# Binder mutations at a charged and apolar site on a DUF861 protein

A surface that mixes apolar and charged side chains poses a chemical problem: a binder gains by excluding water from the former, but must compensate any charge that it strips of water along the way. The target here, a DUF861 domain-containing protein from Rhodanobacteraceae, presented such a surface to a 64-residue helical minibinder. All structures were computed, and each effect was judged from a model's assessment of the interface, with nothing measured in the laboratory.

Target sequence: MPNTLNFANNSVEPETDHPRPDRLLKGNPKRTTWLHYQNPTGEVFAGVWSCEVGAWRIEMGEREDEHFFVTEGACVLTGDDGTAVSCKAGESLVIPAGFKGVFEVTEPLTKHFMIVDRAG

Starting binder sequence: VSLAEFKASPEAKARAAFRFLRRYLQRGEGTEEEDEEAAALIRYLSNDPRYRPRLRFVLLEANQ

The predicted pose of the binder on its target:
């Protein structure tokens, strides 16, 4: 029987990284991921993520959508078509499958995310 | 599989494998030996339902 999960009552070891050098555009922001949930098939992931100020290129898979809610800081996502959408504390954003563009963190950011990566 | 990996618990082996893969993917390139090791670890983790979900996350992180 799977149970509900409150992140506040779940202890996970964070992982840290930086954007790949070949995608990096500004700074070299440290990214920290707390992966609180992964479903049994590896298609649904949820957790908390933080990031220092910086910018880098991202590419979402063709079946990979992300929703996130920002609790601190601010970011701007700019698609390859030039359309920029900002997101700051108290706001949510969806990065749709197939998105290619730049993720820029303009104020040290914390977001709560869910990613769906459909296998089939 | 190294001697240390042979003696370690399944959880310790998985942690070591994920640590290697995250560093490897962060660089975006490796030696032929590292490429072969990464491929072997991906196969190993892909075949274990305990670790396949985490592997999928590590791989999608590489493009973000």
């Amino acid at each position: 029987m799977p149970n509900t999960l409150n992140f506040a009552n779940n202890s996970v070891e964070p992982e840290t990284d930086h954007p790949r050098p070949d995608r990096l555009l500004k700074g070299n922001p440290k990214r920290t991921t707390w992966l609180h949930y992964q479903n049994p098939t590896g298609e649904v992931f949820a957790g908390v993520w933080s990031c220092e100020v910086g910018a880098w290129r991202i590419e979402m898979g063709e079946r990979e959508d992300e929703h996130f809610f920002v609790t601190e800081g601010a970011c701007v996502l700019t698609g390859d078509d030039g359309t920029a959408v900002s997101c700051k504390a108290g706001e949510s954003l969806v990065i749709p499958a197939g998105f290619k563009g730049v993720f820029e963190v303009t104020e040290p950011l914390t977001k709560h995310f869910m990613i769906v990566d459909r296998a089939g | 599989v190294s001697l240390a990996e042979f003696k370690a618990s399944p959880e310790a082996k998985a942690r070591a494998a994920f640590r290697f893969l995250r560093r490897y993917l962060q660089r975006g390139e490796g030696t032929e030996e590292e490429d072969e090791e990464a491929a072997a670890l991906i196969r190993y983790l892909s075949n274990d339902p305990r670790y396949r979900p985490r592997l999928r996350f590590v791989l999608l992180e590489a493009n973000q």

Each variant was made from, and compared with, the baseline, meaning the best design up to that point. Residues belong to the binder unless identified as the target's.

## The C-terminus and helix 2

Gln26Glu + Asn63Leu + Gln64Lys replaced three amides. In helix 2, Gln26 had hydrogen-bonded to the backbone of target His18 and Pro19. Asn63, ending helix 4, had bonded to target Arg23 and Glu59, and the terminal Gln64 to target Arg31 and Glu64. The predicted effect was negative. The model could not place this variant reliably, so the loss of amide hydrogen bonds was only a possible cause.

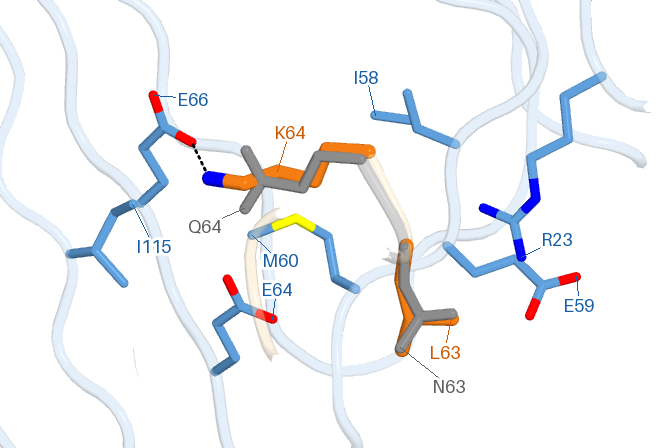
Gln64Lys and Asn63Leu near target Arg23, Glu59 and Glu64, with old side chains in gray, new ones in orange and target residues in blue. In every panel, a dashed line is a polar contact in that particular model; the discussion ignores those that don't recur across predictions.

Leu25Met altered a helix 2 residue that had only grazed target Arg20. The mutation was predicted to be neutral and was not kept. Methionine made equally marginal contact, suggesting that the position contributed little. Elsewhere, Arg19 replaced Arg22 and Arg54 as a salt-bridge partner of target Glu15.

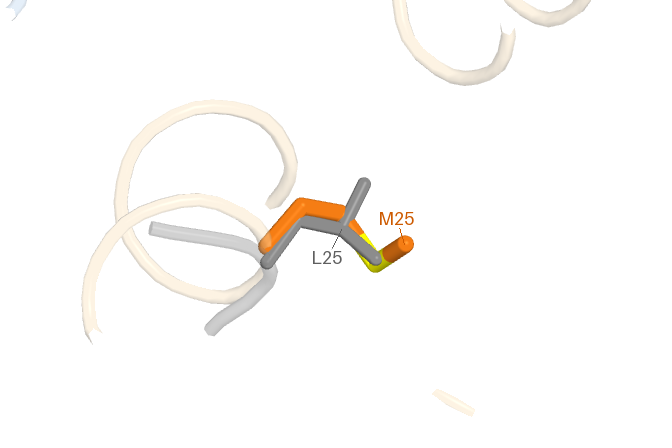
Leu25Met, with no target residue near enough to be drawn.

## Helix 4 and the target's strands

Arg56Lys + Leu60Ile + Asn63Arg changed one face of helix 4. Arg56 had formed a salt bridge with target Asp117 and bonded to the backbone of target Gly42 and Asp117. Leu60 had rested against target Phe45, Ile115 and Asp117, while Asn63 had engaged target Arg23 and Glu59. By the model, the variant was about as likely to bind as the baseline, which was retained. Lys56 lost the salt bridge, Arg63 paired with target Glu64 and Asp117, and Ile60 added contact with target Glu64. A gain at position 63 may have offset a loss at 56.

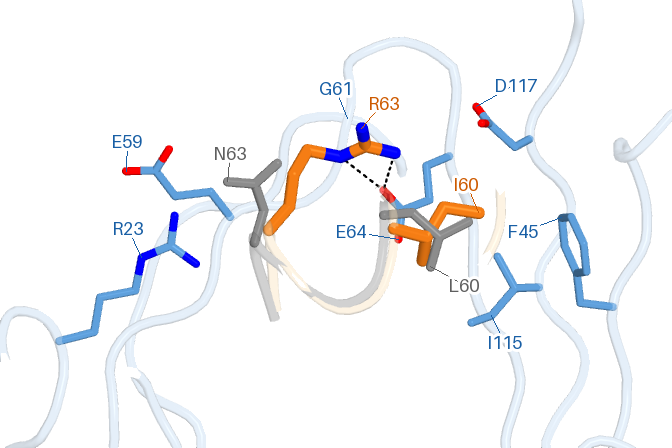
Asn63Arg and Leu60Ile among target Phe45, Glu64, Ile115 and Asp117.

Phe57Trp + Leu60Met + Gln64Glu enlarged the ring that had lain on target Thr33, Leu35, Phe45 and Phe113. It also replaced the leucine beside target Ile115 and the amide bonded to target Glu64. The combination was predicted to be deleterious. Trp57 and Met60 kept and extended the earlier packing, but the new terminal carboxylate sat close to target Glu64 and Glu66. Charge repulsion was a plausible cause, although no mutation was tested alone.

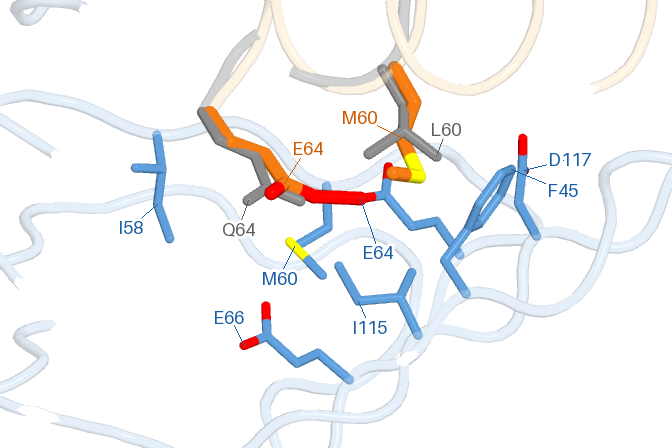
Gln64Glu and Leu60Met with target Phe45, Met60, Glu64 and Glu66.

In Leu25Ile + Asn63Gln + Gln64Leu, the outgoing side chains had respectively brushed target Arg20, bonded to target Arg23 and bonded to target Glu64. The predicted effect was negligible, and the baseline stood. Ile25 remained peripheral, and Gln63 reproduced the asparagine's bonds. Leu64 kept only the backbone bond to target Arg31, a loss perhaps balanced by a new bond from the Ala62 backbone to target Arg20.

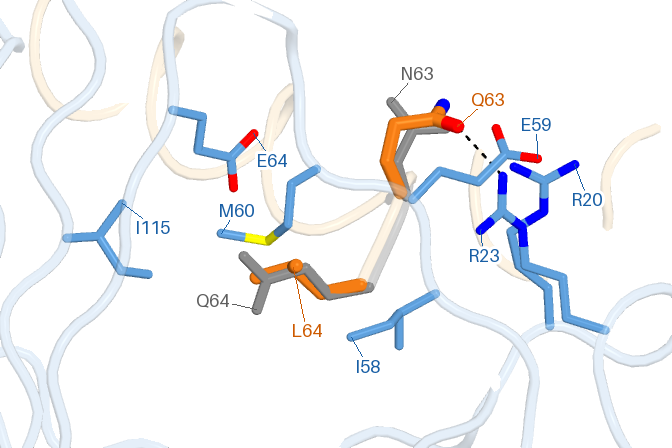
Gln64Leu and Asn63Gln beside target Arg20, Arg23, Glu59 and Glu64.

Arg22Tyr + Leu25Phe + Phe57Asp replaced a salt-bridge partner of target Glu15, the leucine near target Arg20 and the ring covering target Phe45 and Phe113. This variant was far less likely to bind, by the model, which found no dependable arrangement for the complex. Burying aspartate against apolar residues would be costly, although the loss of Arg22 could also have contributed.

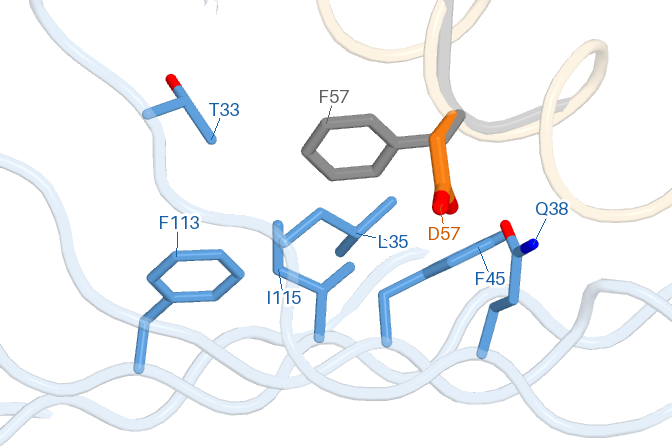
Phe57Asp, overlaid on the baseline pose, with target Thr33, Leu35, Phe45 and Phe113.

Arg23Pro + Arg54Gly + Ala62Val involved helices 2 and 4. Binder Arg23 had lacked a steady partner, Arg54 had engaged target Glu15 and Gln38, and Ala62 had just reached target Arg20 and Arg23. The predicted effect was strongly negative, and the binding geometry was uncertain. Proline interrupts helical hydrogen bonding and glycine loosens the backbone, so weakened helices were a reasonable explanation.

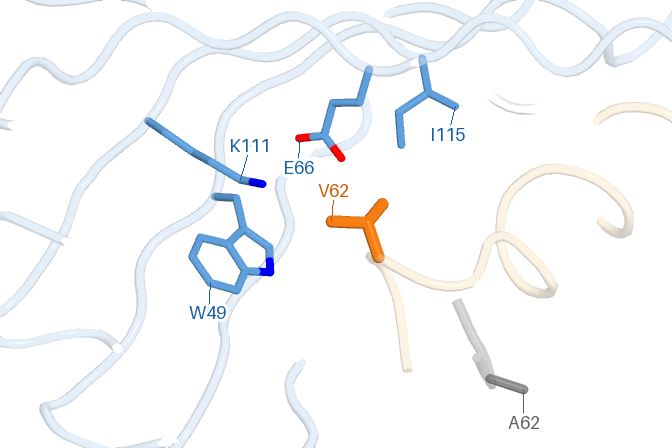
Ala62Val, superimposed on the baseline pose, with target Trp49, Glu66, Lys111 and Ile115.

## The rim around target Asp17 and Arg20

Gln26His + Leu60Ile + Glu61Gln changed the amide bonded to the backbone of target His18 and Pro19, the leucine on target Phe45 and Ile115, and a carboxylate lying near target Asp17. The set was predicted to be beneficial and became the baseline. His26 lay against target His18 and Pro21, Ile60 additionally reached target Glu64, and Gln61 only skimmed the surface. Gln64 also gained contacts with target Met60 and Glu66. Relief of repulsion from target Asp17 may have helped, but could not be separated from the packing changes.

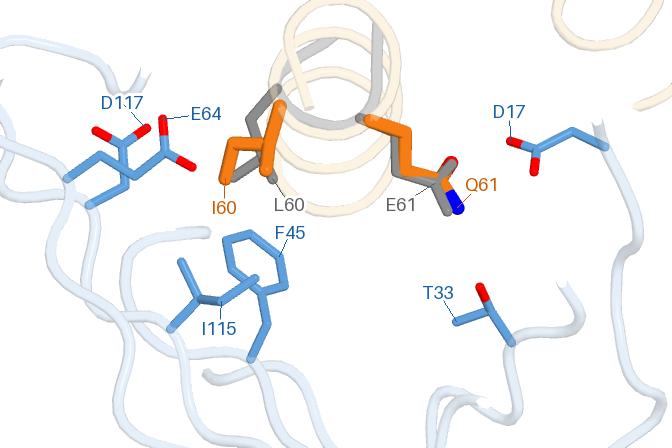
Leu60Ile and Glu61Gln with target Asp17, Thr33, Phe45 and Ile115.

Ala62Pro modified a helix 4 residue in faint contact with target Arg20 and Arg23. It was predicted to be strongly deleterious. Proline settled against target Arg20, but Ile60 lost target Ile115 and Asp117, and Gln64 lost target Met60. With its constrained ring and no backbone NH, proline probably distorted the end of the helix and displaced its neighbours.

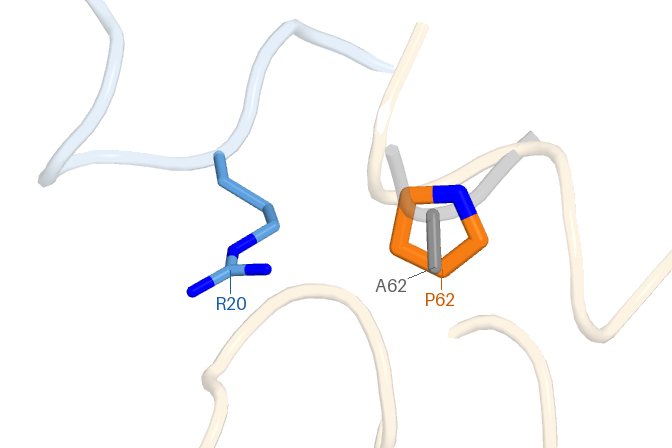
Ala62Pro next to target Arg20.

Arg56Leu + Ile60Leu + Asn63Tyr replaced the arginine paired with target Asp117, the isoleucine over target Phe45 and Ile115, and the amide bonded to target Arg23. By the model, binding became much less likely, and no trustworthy pose emerged. Because the starting design had accommodated Leu60, suspicion fell mainly on positions 56 and 63, where an apolar and a bulky side chain would have met charged surroundings.

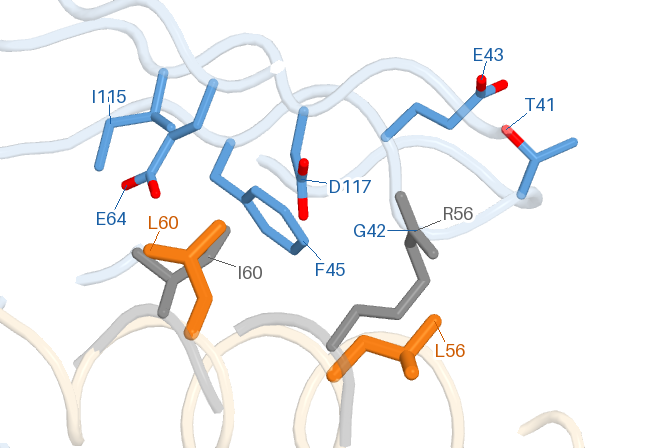
Arg56Leu and Ile60Leu near target Gly42, Phe45, Ile115 and Asp117.

Before His26Leu + Arg27Ala + Asn63Arg, His26 had touched target His18 and Pro21, Arg27 had made no lasting contact, and Asn63 had bonded to target Arg23 and Glu59. The predicted effect was positive, and all three mutations were carried forward. Leu26 lay against target Asp17, Ala27 grazed target Pro21, and Arg15 gained contacts with target Glu13 and Pro14. Arg63 preserved the backbone bonds while forming salt bridges with target Glu64 and Asp117. Unlike the earlier neutral variant containing Arg63, this one retained Arg56, so the arginines may have complemented the acidic patch together. The helix 2 mutations could equally have mattered.

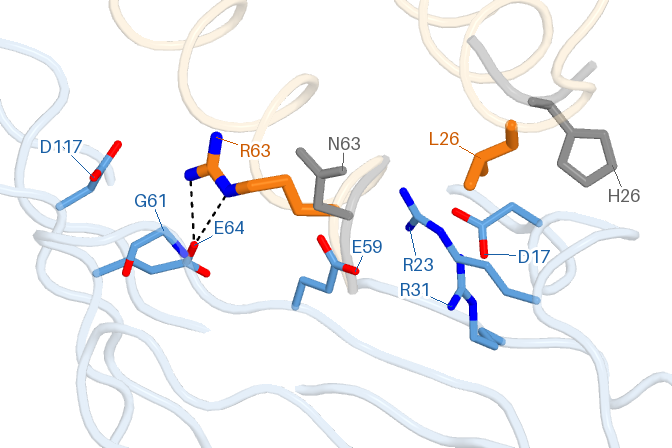
Asn63Arg and His26Leu with target Asp17, Arg23, Glu64 and Asp117.

Leu25Trp + Gly28Gln + Pro53His enlarged two residues at the fringe of target Arg20, along with the helix 4 proline that had rested on target Gln38 and Gly42. A large negative effect was predicted. With no reliable pose, contacts could not explain it, though crowding or the loss of the loop glycine's flexibility was conceivable.

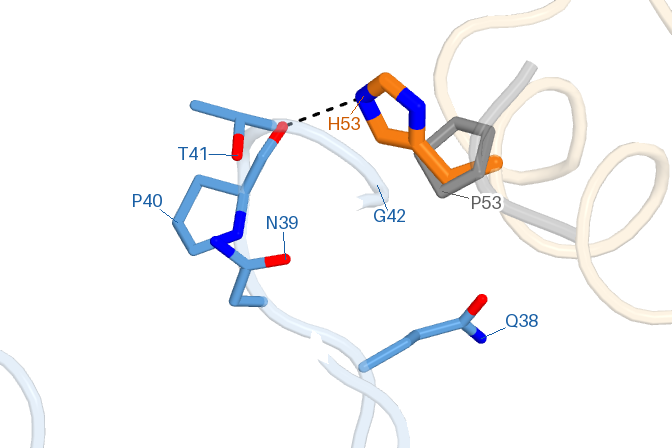
Pro53His beside target residues Gln38 through Gly42.

Ala62Val was then made alone, at an alanine whose backbone now bonded to target Arg23. The variant was more likely to bind, by the model, and became the baseline. Val62 touched target Arg20 and Arg23 only lightly, so its own contacts did not explain the gain. A small repositioning may have, since Arg15 now met target Glu15, binder Arg23 bonded to target Thr16, and Leu26 reached target Arg20. The result suggested that proline or glycine had harmed the earlier Val62 variant, although that baseline had been different.

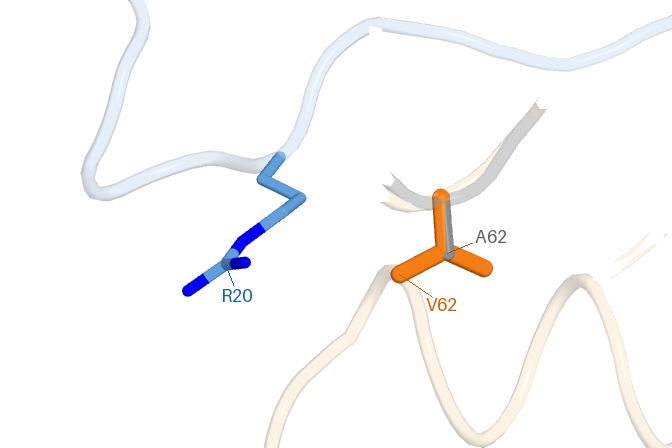
Ala62Val next to target Arg20.

## Contacts along helices 2 and 4

Arg19Asn + Phe57Met + Gln64Lys replaced a salt-bridge partner of target Glu15, the ring on target Phe45 and Phe113, and the amide bonded to target Glu64 and Glu66. The mutations were predicted to be highly deleterious, and the binder could not be positioned with confidence. Loss of the ion pair, the flat aromatic surface or the terminal amide could each have been responsible.

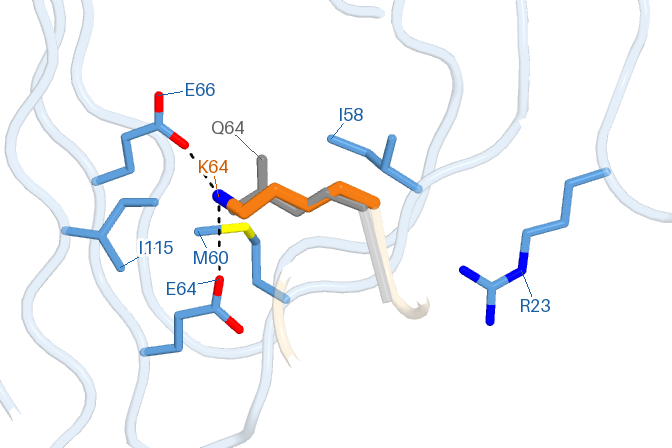
Gln64Lys among target Ile58, Met60, Glu64 and Glu66.

Leu26Val + Arg52Lys + Pro53Val altered the leucine on target Asp17 and Arg20, an arginine without a regular partner, and the proline now lying on target Thr41 and Gly42. The model rated the variant much less likely to bind. Val53 contacted target Gln38, Gly42 and Phe45, and Lys52 remained unengaged. The shorter Val26 lost target Asp17, while binder Arg22 and Arg23 lost their bonds to target Thr16, suggesting that helix 2 had loosened from that strand.

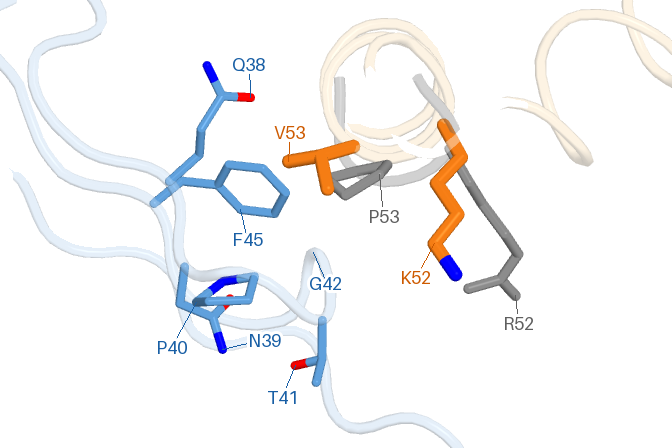
Pro53Val and Arg52Lys with target Gln38, Thr41, Gly42 and Phe45.

Arg23Tyr + Arg52Tyr + Arg63Ile removed three positive charges. Binder Arg23 had bonded to target Thr16, Arg52 had held no steady contact, and Arg63 had paired with target Glu64 and Asp117. The predicted effect was large and negative. Tyr23 kept a bond to the backbone of target Thr16, and Tyr52 brushed target Thr41. Ile63 touched target Glu59 but could form no salt bridge, and Arg15 lost contacts with target Glu13, Pro14 and Glu15. The new packing apparently could not replace charge complementarity.

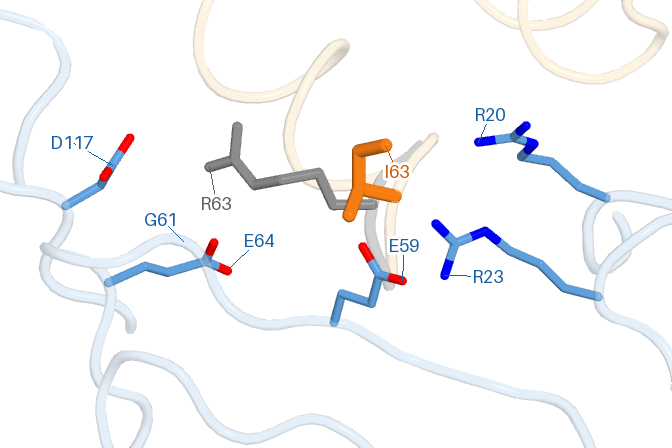
Arg63Ile near target Arg23, Glu59, Glu64 and Asp117.

## The interface as a whole

The best design was the baseline established by Ala62Val, which differed from the start by Gln26Leu + Arg27Ala + Leu60Ile + Glu61Gln + Ala62Val + Asn63Arg. By the model, it was far more likely to bind than the starting design, and its interface was predicted with confidence.

Final binder sequence: VSLAEFKASPEAKARAAFRFLRRYLLAGEGTEEEDEEAAALIRYLSNDPRYRPRLRFVLIQVRQ

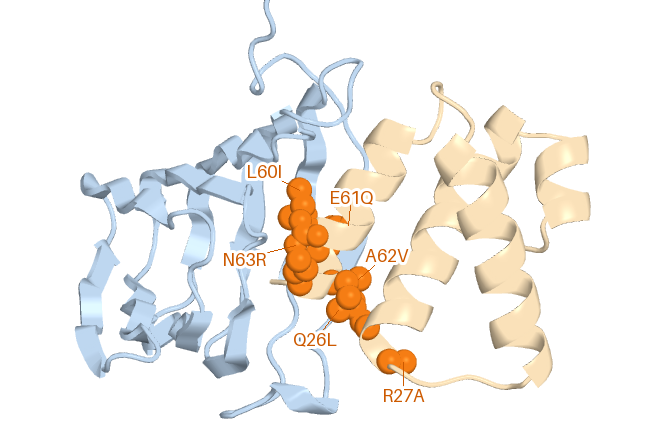
The final complex, with the target in pale blue, the binder in pale orange and side chains that differ from the start as orange spheres.

The predictions favored an apolar centre on helix 4, with Phe57 on target Leu35, Phe45 and Phe113, and Ile60 on target Phe45 and Ile115. Around it, they favored arginines facing acidic groups: Arg56 and Arg63 at the patch formed by target Glu64 and Asp117, and Arg15, Arg19 and Arg22 along target Glu13, Glu15 and Asp17. The best design also had binder Arg23 bonded to target Thr16, neutral amides at positions 61 and 64, and Leu26 and Pro53 packed at the edges. Valine was preferred at position 62, the only retained mutation whose predicted benefit was isolated.

The predictions disfavored proline at position 62. On the weaker evidence of combined mutations, they also argued against other new helix-breaking residues, carboxylates at positions 61 and 64, lysine at 64, replacement of Phe57 or Pro53, and exchange of salt-bridging arginines for uncharged side chains.